Student: The target is a DNA methyltransferase: MNDIRTDFTKNVIALIQSVPRGKVATYGLIARLAGNPRASRQVGWLLHSSTDKYDLPWQRIIKSDGRLSFPSYSSHFMRQKNKLEEEGVSIINGRVDLKIFLWGNDDDL

The starting binder is a nanobody: DVQLVESGGGLVQAGGSLRLSCAASGFISGTDVLYWGRQAPGKGREWVSGILYSIGVTAYASSVKGRFTISRDNAKNTLYLQMNNLKPEDTALYYCARWTLDSDTPEEYEYWGQGTQVTVSS

Predicted complex (target, then binder):
């Protein structure tokens, strides 16, 4: 087993678990903070394969332009939207306002 | 318009310590990720440690975990890397980098400093 994959995987999982209720992170932010700036797709794959095992707050991970992770007509889009709205995250035209809701925003202070 | 300037490198004996600084000019957003990387001669770049600037969430490469500590001073726009128990394999050019996302245009930008040399003698 390759320890390098294990370390990145562990960092990604821990970081996603750390995103607070009412905030979002992008795949790119998680990838860069976890140590591999080019691994945004791998973050997405890990989220898909590991959410049930680790009870990950998958709804809080979105695209870099603020769009939710799924096509707007899909049931997964509606689930992500509903979970985020329950957390107080506003979604307008399928997008989250990153100036307000992105993890690490100065407004969190 | 953002500049990153590293300092604090030098020659140190194995087992010793150094503290690197990275002074940033210009505005740094709280959602920025700042990080240290290193490059030994003739080798590729290696990510060392990163920090989410405003709230201080950190991560480390396994090769430095427990020996290196990343931190920042928001008032001084300065990123630090405290390096303890240095080993010859830590010899490299150490550079800081800044990743930012302009949430208005959603474009990602990455900036790098010129680096500061760390040499660890056995």
């Amino acid at each position: 087993m390759n320890d390098i994959r294990t370390d990145f995987t562990k960092n990604v999982i821990a970081l996603i678990q750390s995103v607070p209720r009412g905030k979002v992170a992008t795949y790119g932010l998680i990838a860069r903070l976890a140590g591999n700036p080019r691994a945004s797709r791998q973050v997405g794959w890990l989220l898909h394969s590991s959410t049930d095992k680790y009870d990950l707050p998958w709804q809080r991970i979105i695209k870099s332009d603020g769009r939710l992770s799924f096509p707007s007509y899909s049931s997964h889009f509606m689930r992500q939207k509903n979970k985020l709205e329950e957390e107080g995250v506003s979604i307008i035209n399928g997008r989250v306002d990153l100036k307000i809701f992105l993890w690490g925003n100065d407004d969190d202070l | 318009d953002v500049q990153l300037v590293e300092s604090g490198g030098g020659l140190v004996q194995a087992g010793g310590s150094l503290r690197l600084s990275c002074a940033a000019s210009g505005f740094i957003s709280g959602t920025d990720v700042l990080y240290w990387g290193r490059q030994a001669p003739g080798k590729g770049r290696e990510w060392v440690s990163g920090i989410l600037y405003s709230i201080g969430v950190t991560a480390y490469a396994s090769s430095v975990k427990g020996r290196f500590t990343i931190s920042r001073d928001n008032a001084k726009n300065t990123l630090y890397l405290q390096m303890n128990n240095l080993k010859p394999e830590d010899t490299a050019l150490y550079y800081c980098a800044r990743w930012t996302l302009d949430s208005d245009t959603p474009e990602e930008y990455e900036y790098w400093g010129q680096g500061t040399q760390v040499t660890v003698s056995s």

Where do they meet?

Tutor: Every structure and binding effect here is computed, not measured. Numbering runs sequentially along each chain, not by an antibody scheme. The binder's CDR2 lies against target loop residues Trp103 and Gly104, while its Val33 and Trp99 meet a target helix carrying Leu29, Arg32 and Leu33. CDR3 forms salt bridges with target Arg32 and Lys99.

Student: Say we engineer L52F into the binder. Gain, loss, or no real change?

Tutor: A large predicted loss. In CDR2, Leu52 rests on target Trp103 and Gly104. Phenylalanine yields no reliable pose, perhaps because its ring cannot fit there.

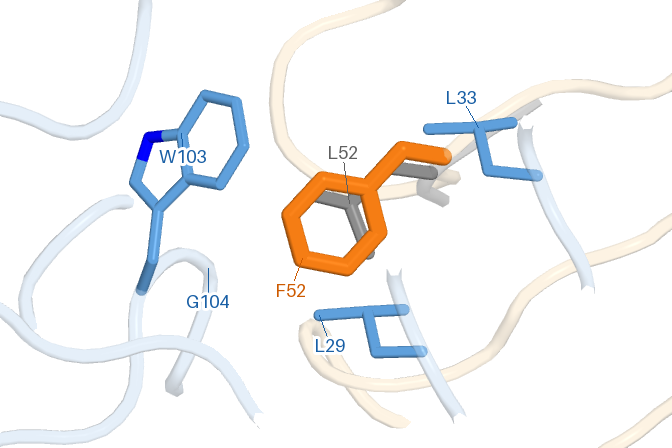
L52F beside target Trp103 and Gly104, with the old side chain gray, the new one orange and target residues blue. Dashes in these pictures mark polar contacts in a single prediction; the description keeps to bonds found in a majority of the models.

Student: Rate L52W as positive, negative, or null for affinity.

Tutor: Strongly negative, most likely. Again the binder cannot be placed with confidence. Both aromatics fail, suggesting that this spot suits the smaller leucine.

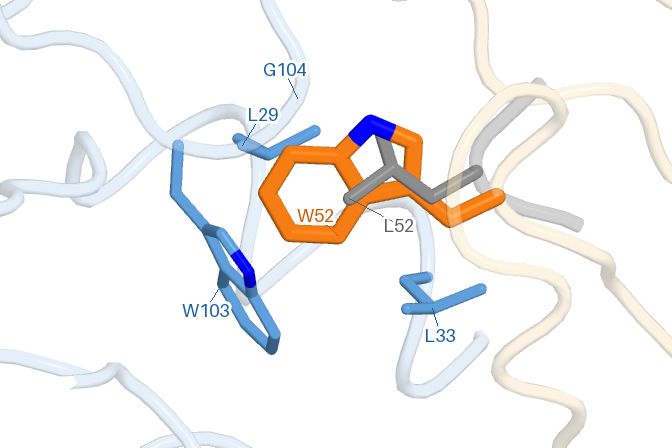
L52W beside target Leu33, Trp103 and Gly104.

Student: I'm thinking about V57F. Worth it?

Tutor: Not for binding; no change is expected. This CDR2 position keeps target Trp103 and adds Leu15 and Ser18, without evident benefit. The start remains our template, the best design so far.

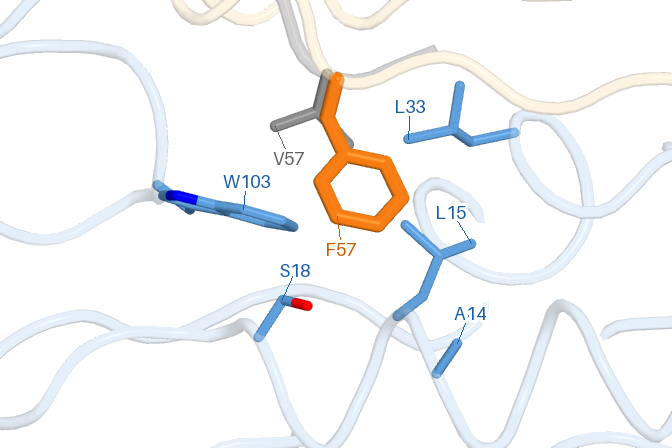
V57F beside target Leu15, Ser18 and Trp103.

Student: Does G30N give the target a stronger partner than the template?

Tutor: No, a predicted equivalent. Gly30 in CDR1 only grazes target Gly104. Asparagine packs there and hydrogen-bonds to target Asn105, but the added contacts bring no advantage.

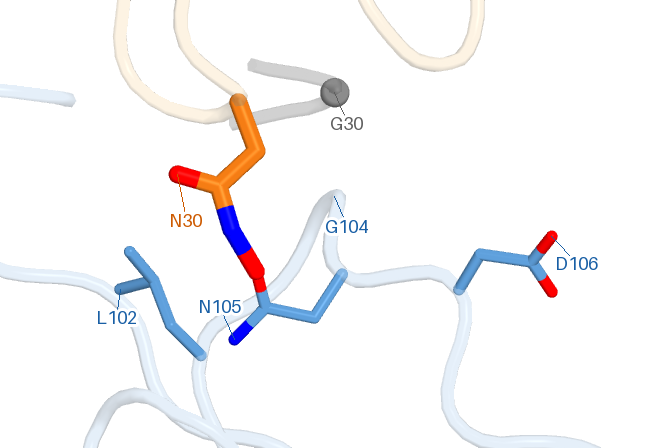
G30N beside target Gly104 and Asn105.

Student: If we introduce L101W, should the binder improve?

Tutor: No, expect no meaningful change. Leu101 in CDR3 skims the target, whereas tryptophan settles against target Leu98 and Leu102. Covering that hydrophobic patch is apparently not enough.

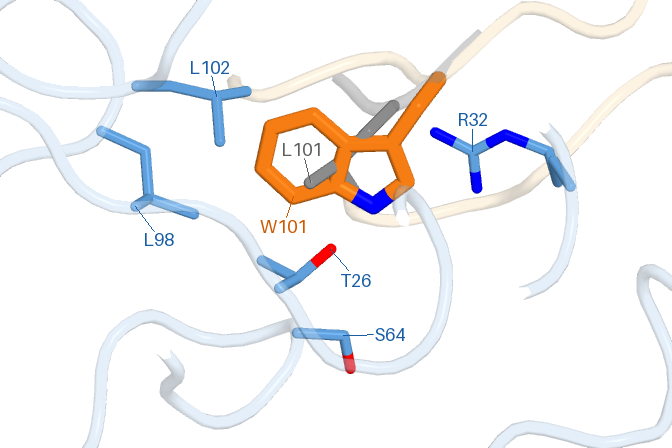
L101W beside target Leu98 and Leu102.

Student: Say we combine V33Y and V57F. Gain, loss, or neither?

Tutor: A large predicted loss. The valines touch target Leu33 and Trp103 respectively, and the variant has no trustworthy pose. Since V57F alone is neutral, suspicion falls on Tyr33 in CDR1, which may crowd the target helix.

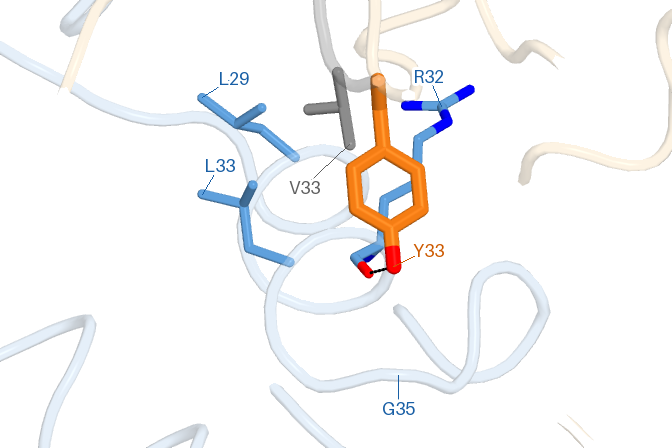
V33Y beside target Leu29, Arg32 and Leu33.

Student: How would you rate S103N for affinity?

Tutor: Negative, most likely. Ser103 in CDR3 brushes target Leu98 and Lys99, and asparagine adds only a faint touch on target Asn105. These contacts don't explain the decline.

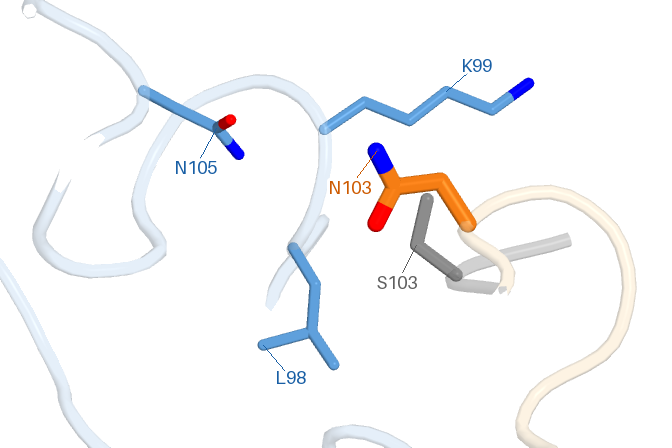
S103N beside target Leu98, Lys99 and Asn105.

Student: Is G30L worth making?

Tutor: Probably not; binding is predicted to fall. Leucine, like glycine, hardly reaches target Gly104, and the binder shifts. Its Tyr60 gains a backbone hydrogen bond to target Asn11, but its Glu108 loses the salt bridge to target Arg32, which may cost more.

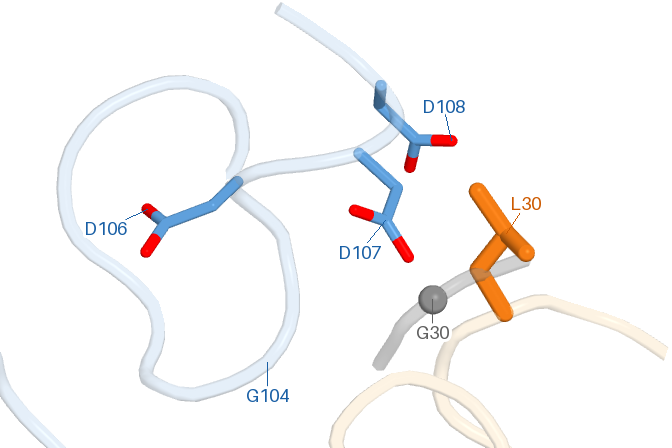
G30L beside target Gly104 and Asp106.

Student: Could you check whether S103D makes a stronger partner?

Tutor: A weaker one is predicted. Serine's light contacts give way to an uncertain pose. Aspartate might seem suited to target Lys99 nearby, but both replacements suggest a preference for the smaller serine.

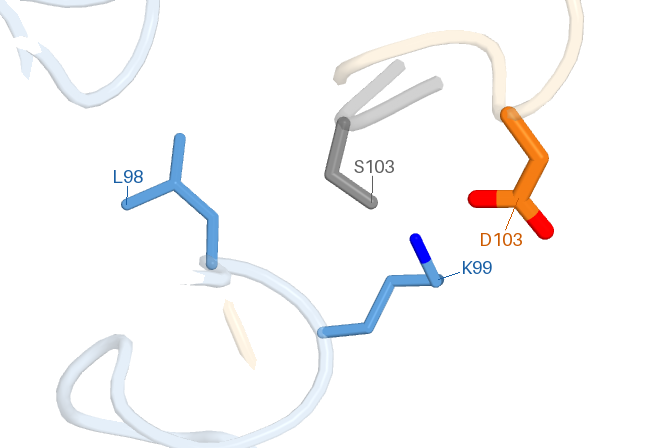
S103D laid onto the earlier design's pose, beside target Leu98 and Lys99.

Student: Should we expect L101T to improve the binder?

Tutor: Yes, improvement is expected. Threonine trades leucine's glancing contacts for packing against target Arg32, and the pose moves. Binder Ser54, Ile55 and Ala59 pick up target Leu109, Asp108 and Asn11 respectively, while binder Thr31 leaves target Leu102. The benefit may come from this reseating. L101T enters the template.

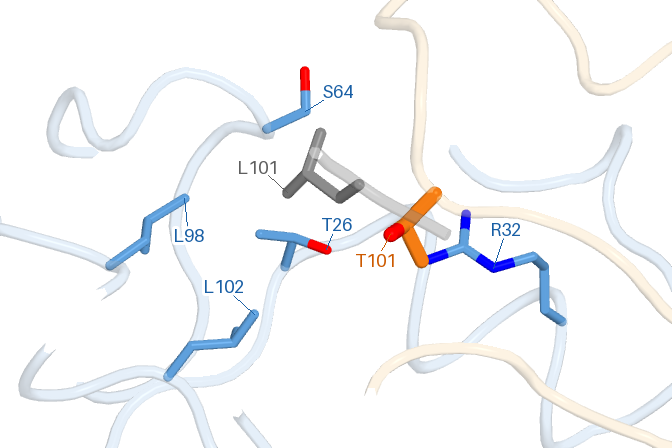
L101T beside target Arg32, Leu98 and Leu102.

Student: Say we add I55F. Gain, loss, or no real change?

Tutor: A large loss is predicted. Ile55 in CDR2 sits against target Trp103, Gly104 and Asp108. No dependable pose emerges with phenylalanine, whose ring is plausibly too bulky.

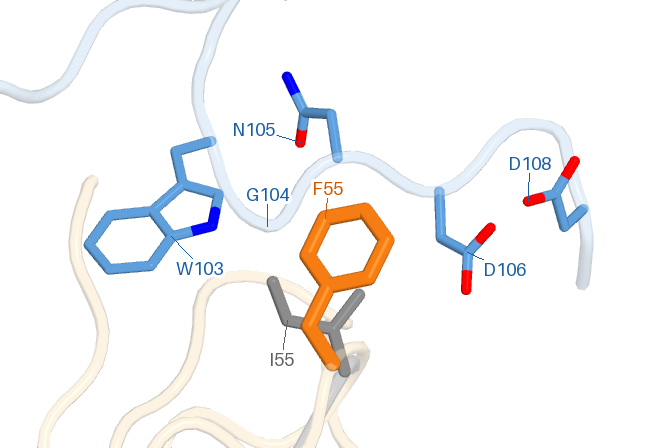
I55F beside target Trp103, Gly104 and Asp108.

Student: Is S29P positive, negative, or null?

Tutor: Null, most likely. Ser29 in CDR1 just reaches target Asp106, while proline makes no lasting contact, and binder Ser54 slips off target Leu109. Neither contact seems decisive, and the template keeps serine.

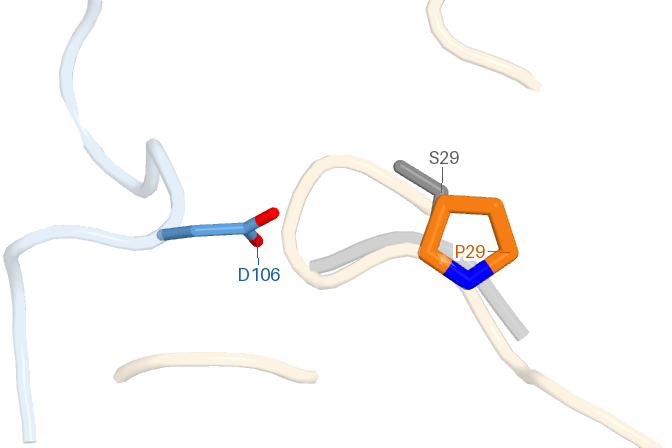
S29P beside target Asp106.

Student: I'm thinking about D32S with I55V. Worth it?

Tutor: Probably, yes. A gain in binding is predicted. Position 32 in CDR1 has no stable target contact before or after. Binder Val55 keeps target Trp103 and Asp108 but releases Gly104. Meanwhile binder Thr31 forms a backbone-to-backbone hydrogen bond with that glycine, and binder Leu52 regains its starting contacts. Smaller side chains may let the loops settle closer, though neither mutation can be credited alone. Both join the template.

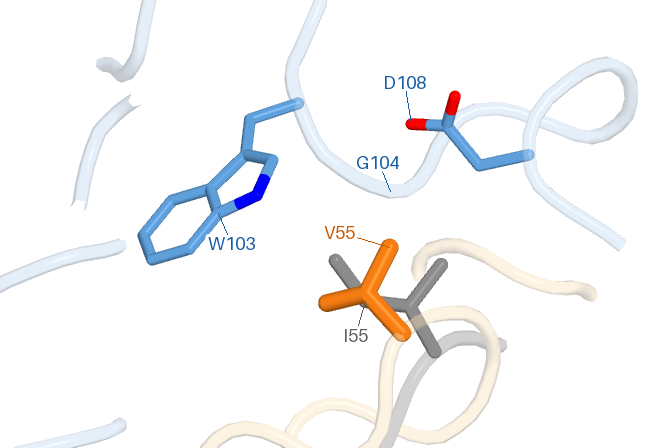
I55V beside target Trp103, Gly104 and Asp108.

Student: Do S54Y and W99D together give a stronger partner?

Tutor: No, a far weaker one is predicted. In the template, Ser54 of CDR2 hydrogen-bonds to the backbone of target Gly104, and Trp99 of CDR3 lies on target Arg32 and Pro37. The variant has no convincing pose. Crowding by tyrosine, loss of tryptophan's broad surface, or both could be responsible.

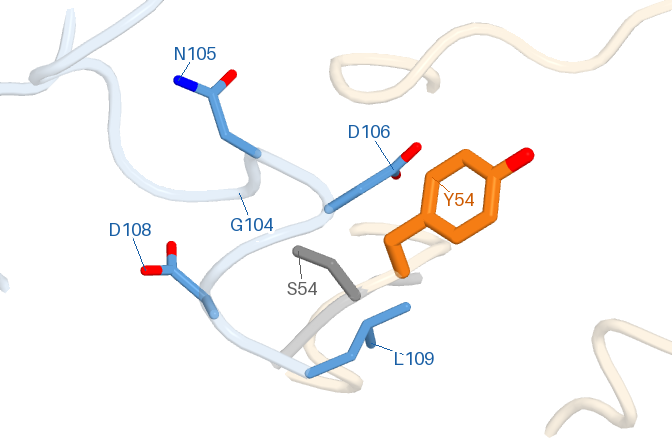
S54Y beside target Gly104, Asp108 and Leu109.

Student: If we introduce V33D and D102H, should the binder improve?

Tutor: No, expect a steep decline. Binder Val33 packs against target Arg32 and Leu33, while Asp102 in CDR3 forms a salt bridge with that arginine and a hydrogen bond with target Thr26. The variant cannot be placed reliably. Burying a charge or removing the salt bridge could each hurt, and this round cannot separate them.

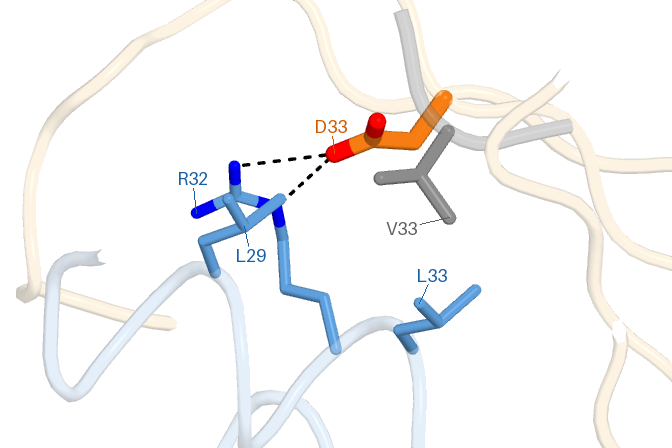
V33D beside target Leu29, Arg32 and Leu33.

Student: Say we engineer in T101Y. Gain, loss, or no real change?

Tutor: A large predicted gain. Binder Thr101 uses its backbone to hydrogen-bond with target Arg32. Tyrosine instead lies on target Leu98 and Leu102 and hydrogen-bonds to the backbone of target Ser64. Binder Ser29 now bonds to target Asp106, and binder Thr31 exchanges its backbone bond for packing on target Leu29 and Leu102, while binder Trp99 leaves target Pro37.

Tryptophan at position 101 reaches the same leucines without benefit, so tyrosine's hydrogen bond may be the difference, although the templates differ too. T101Y is kept.

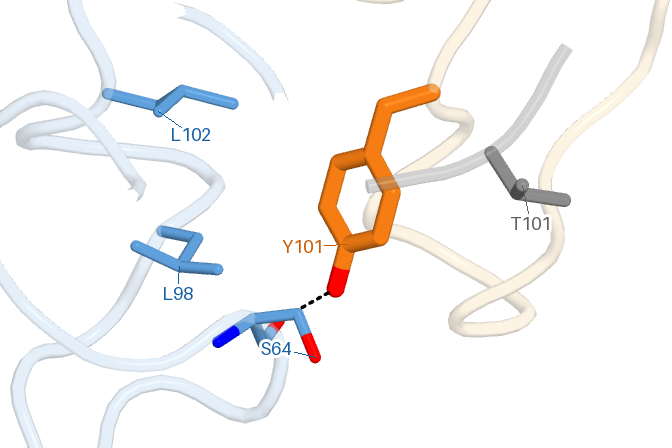
T101Y beside target Ser64, Leu98 and Leu102, with the old binder laid onto the new pose.

Student: Which design ranks highest overall?

Tutor: The one carrying D32S, I55V and L101Y, predicted to bind far better than the start: DVQLVESGGGLVQAGGSLRLSCAASGFISGTSVLYWGRQAPGKGREWVSGILYSVGVTAYASSVKGRFTISRDNAKNTLYLQMNNLKPEDTALYYCARWTYDSDTPEEYEYWGQGTQVTVSS

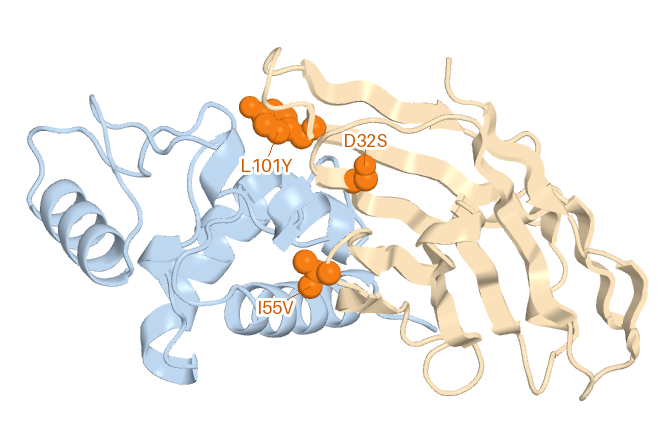
The final complex, with the target pale blue, the binder pale orange and side chains that differ from the start as orange spheres.

Student: So what does this target want from a binder?

Tutor: The predictions favor tyrosine at binder position 101, offering a ring to target Leu98 and Leu102 and a hydrogen bond to target Ser64. Around target Trp103 and Gly104, they favor a compact CDR2, with aliphatic Leu52 and Val55 and a hydrogen-bonding Ser54. Binder Val33 and Trp99 cover the target helix, and binder Asp104 and Glu110 pair with target Lys99 and Arg32 in the final model.

On the binder, they disfavor aromatics at 52 and 55, leucine at 30, and asparagine or aspartate at 103. Mutations at 33, 54, 99 and 102 also look risky, though that evidence comes only from pairs. Extra contact alone, as with Phe57 or Asn30 on the binder, brings no predicted gain.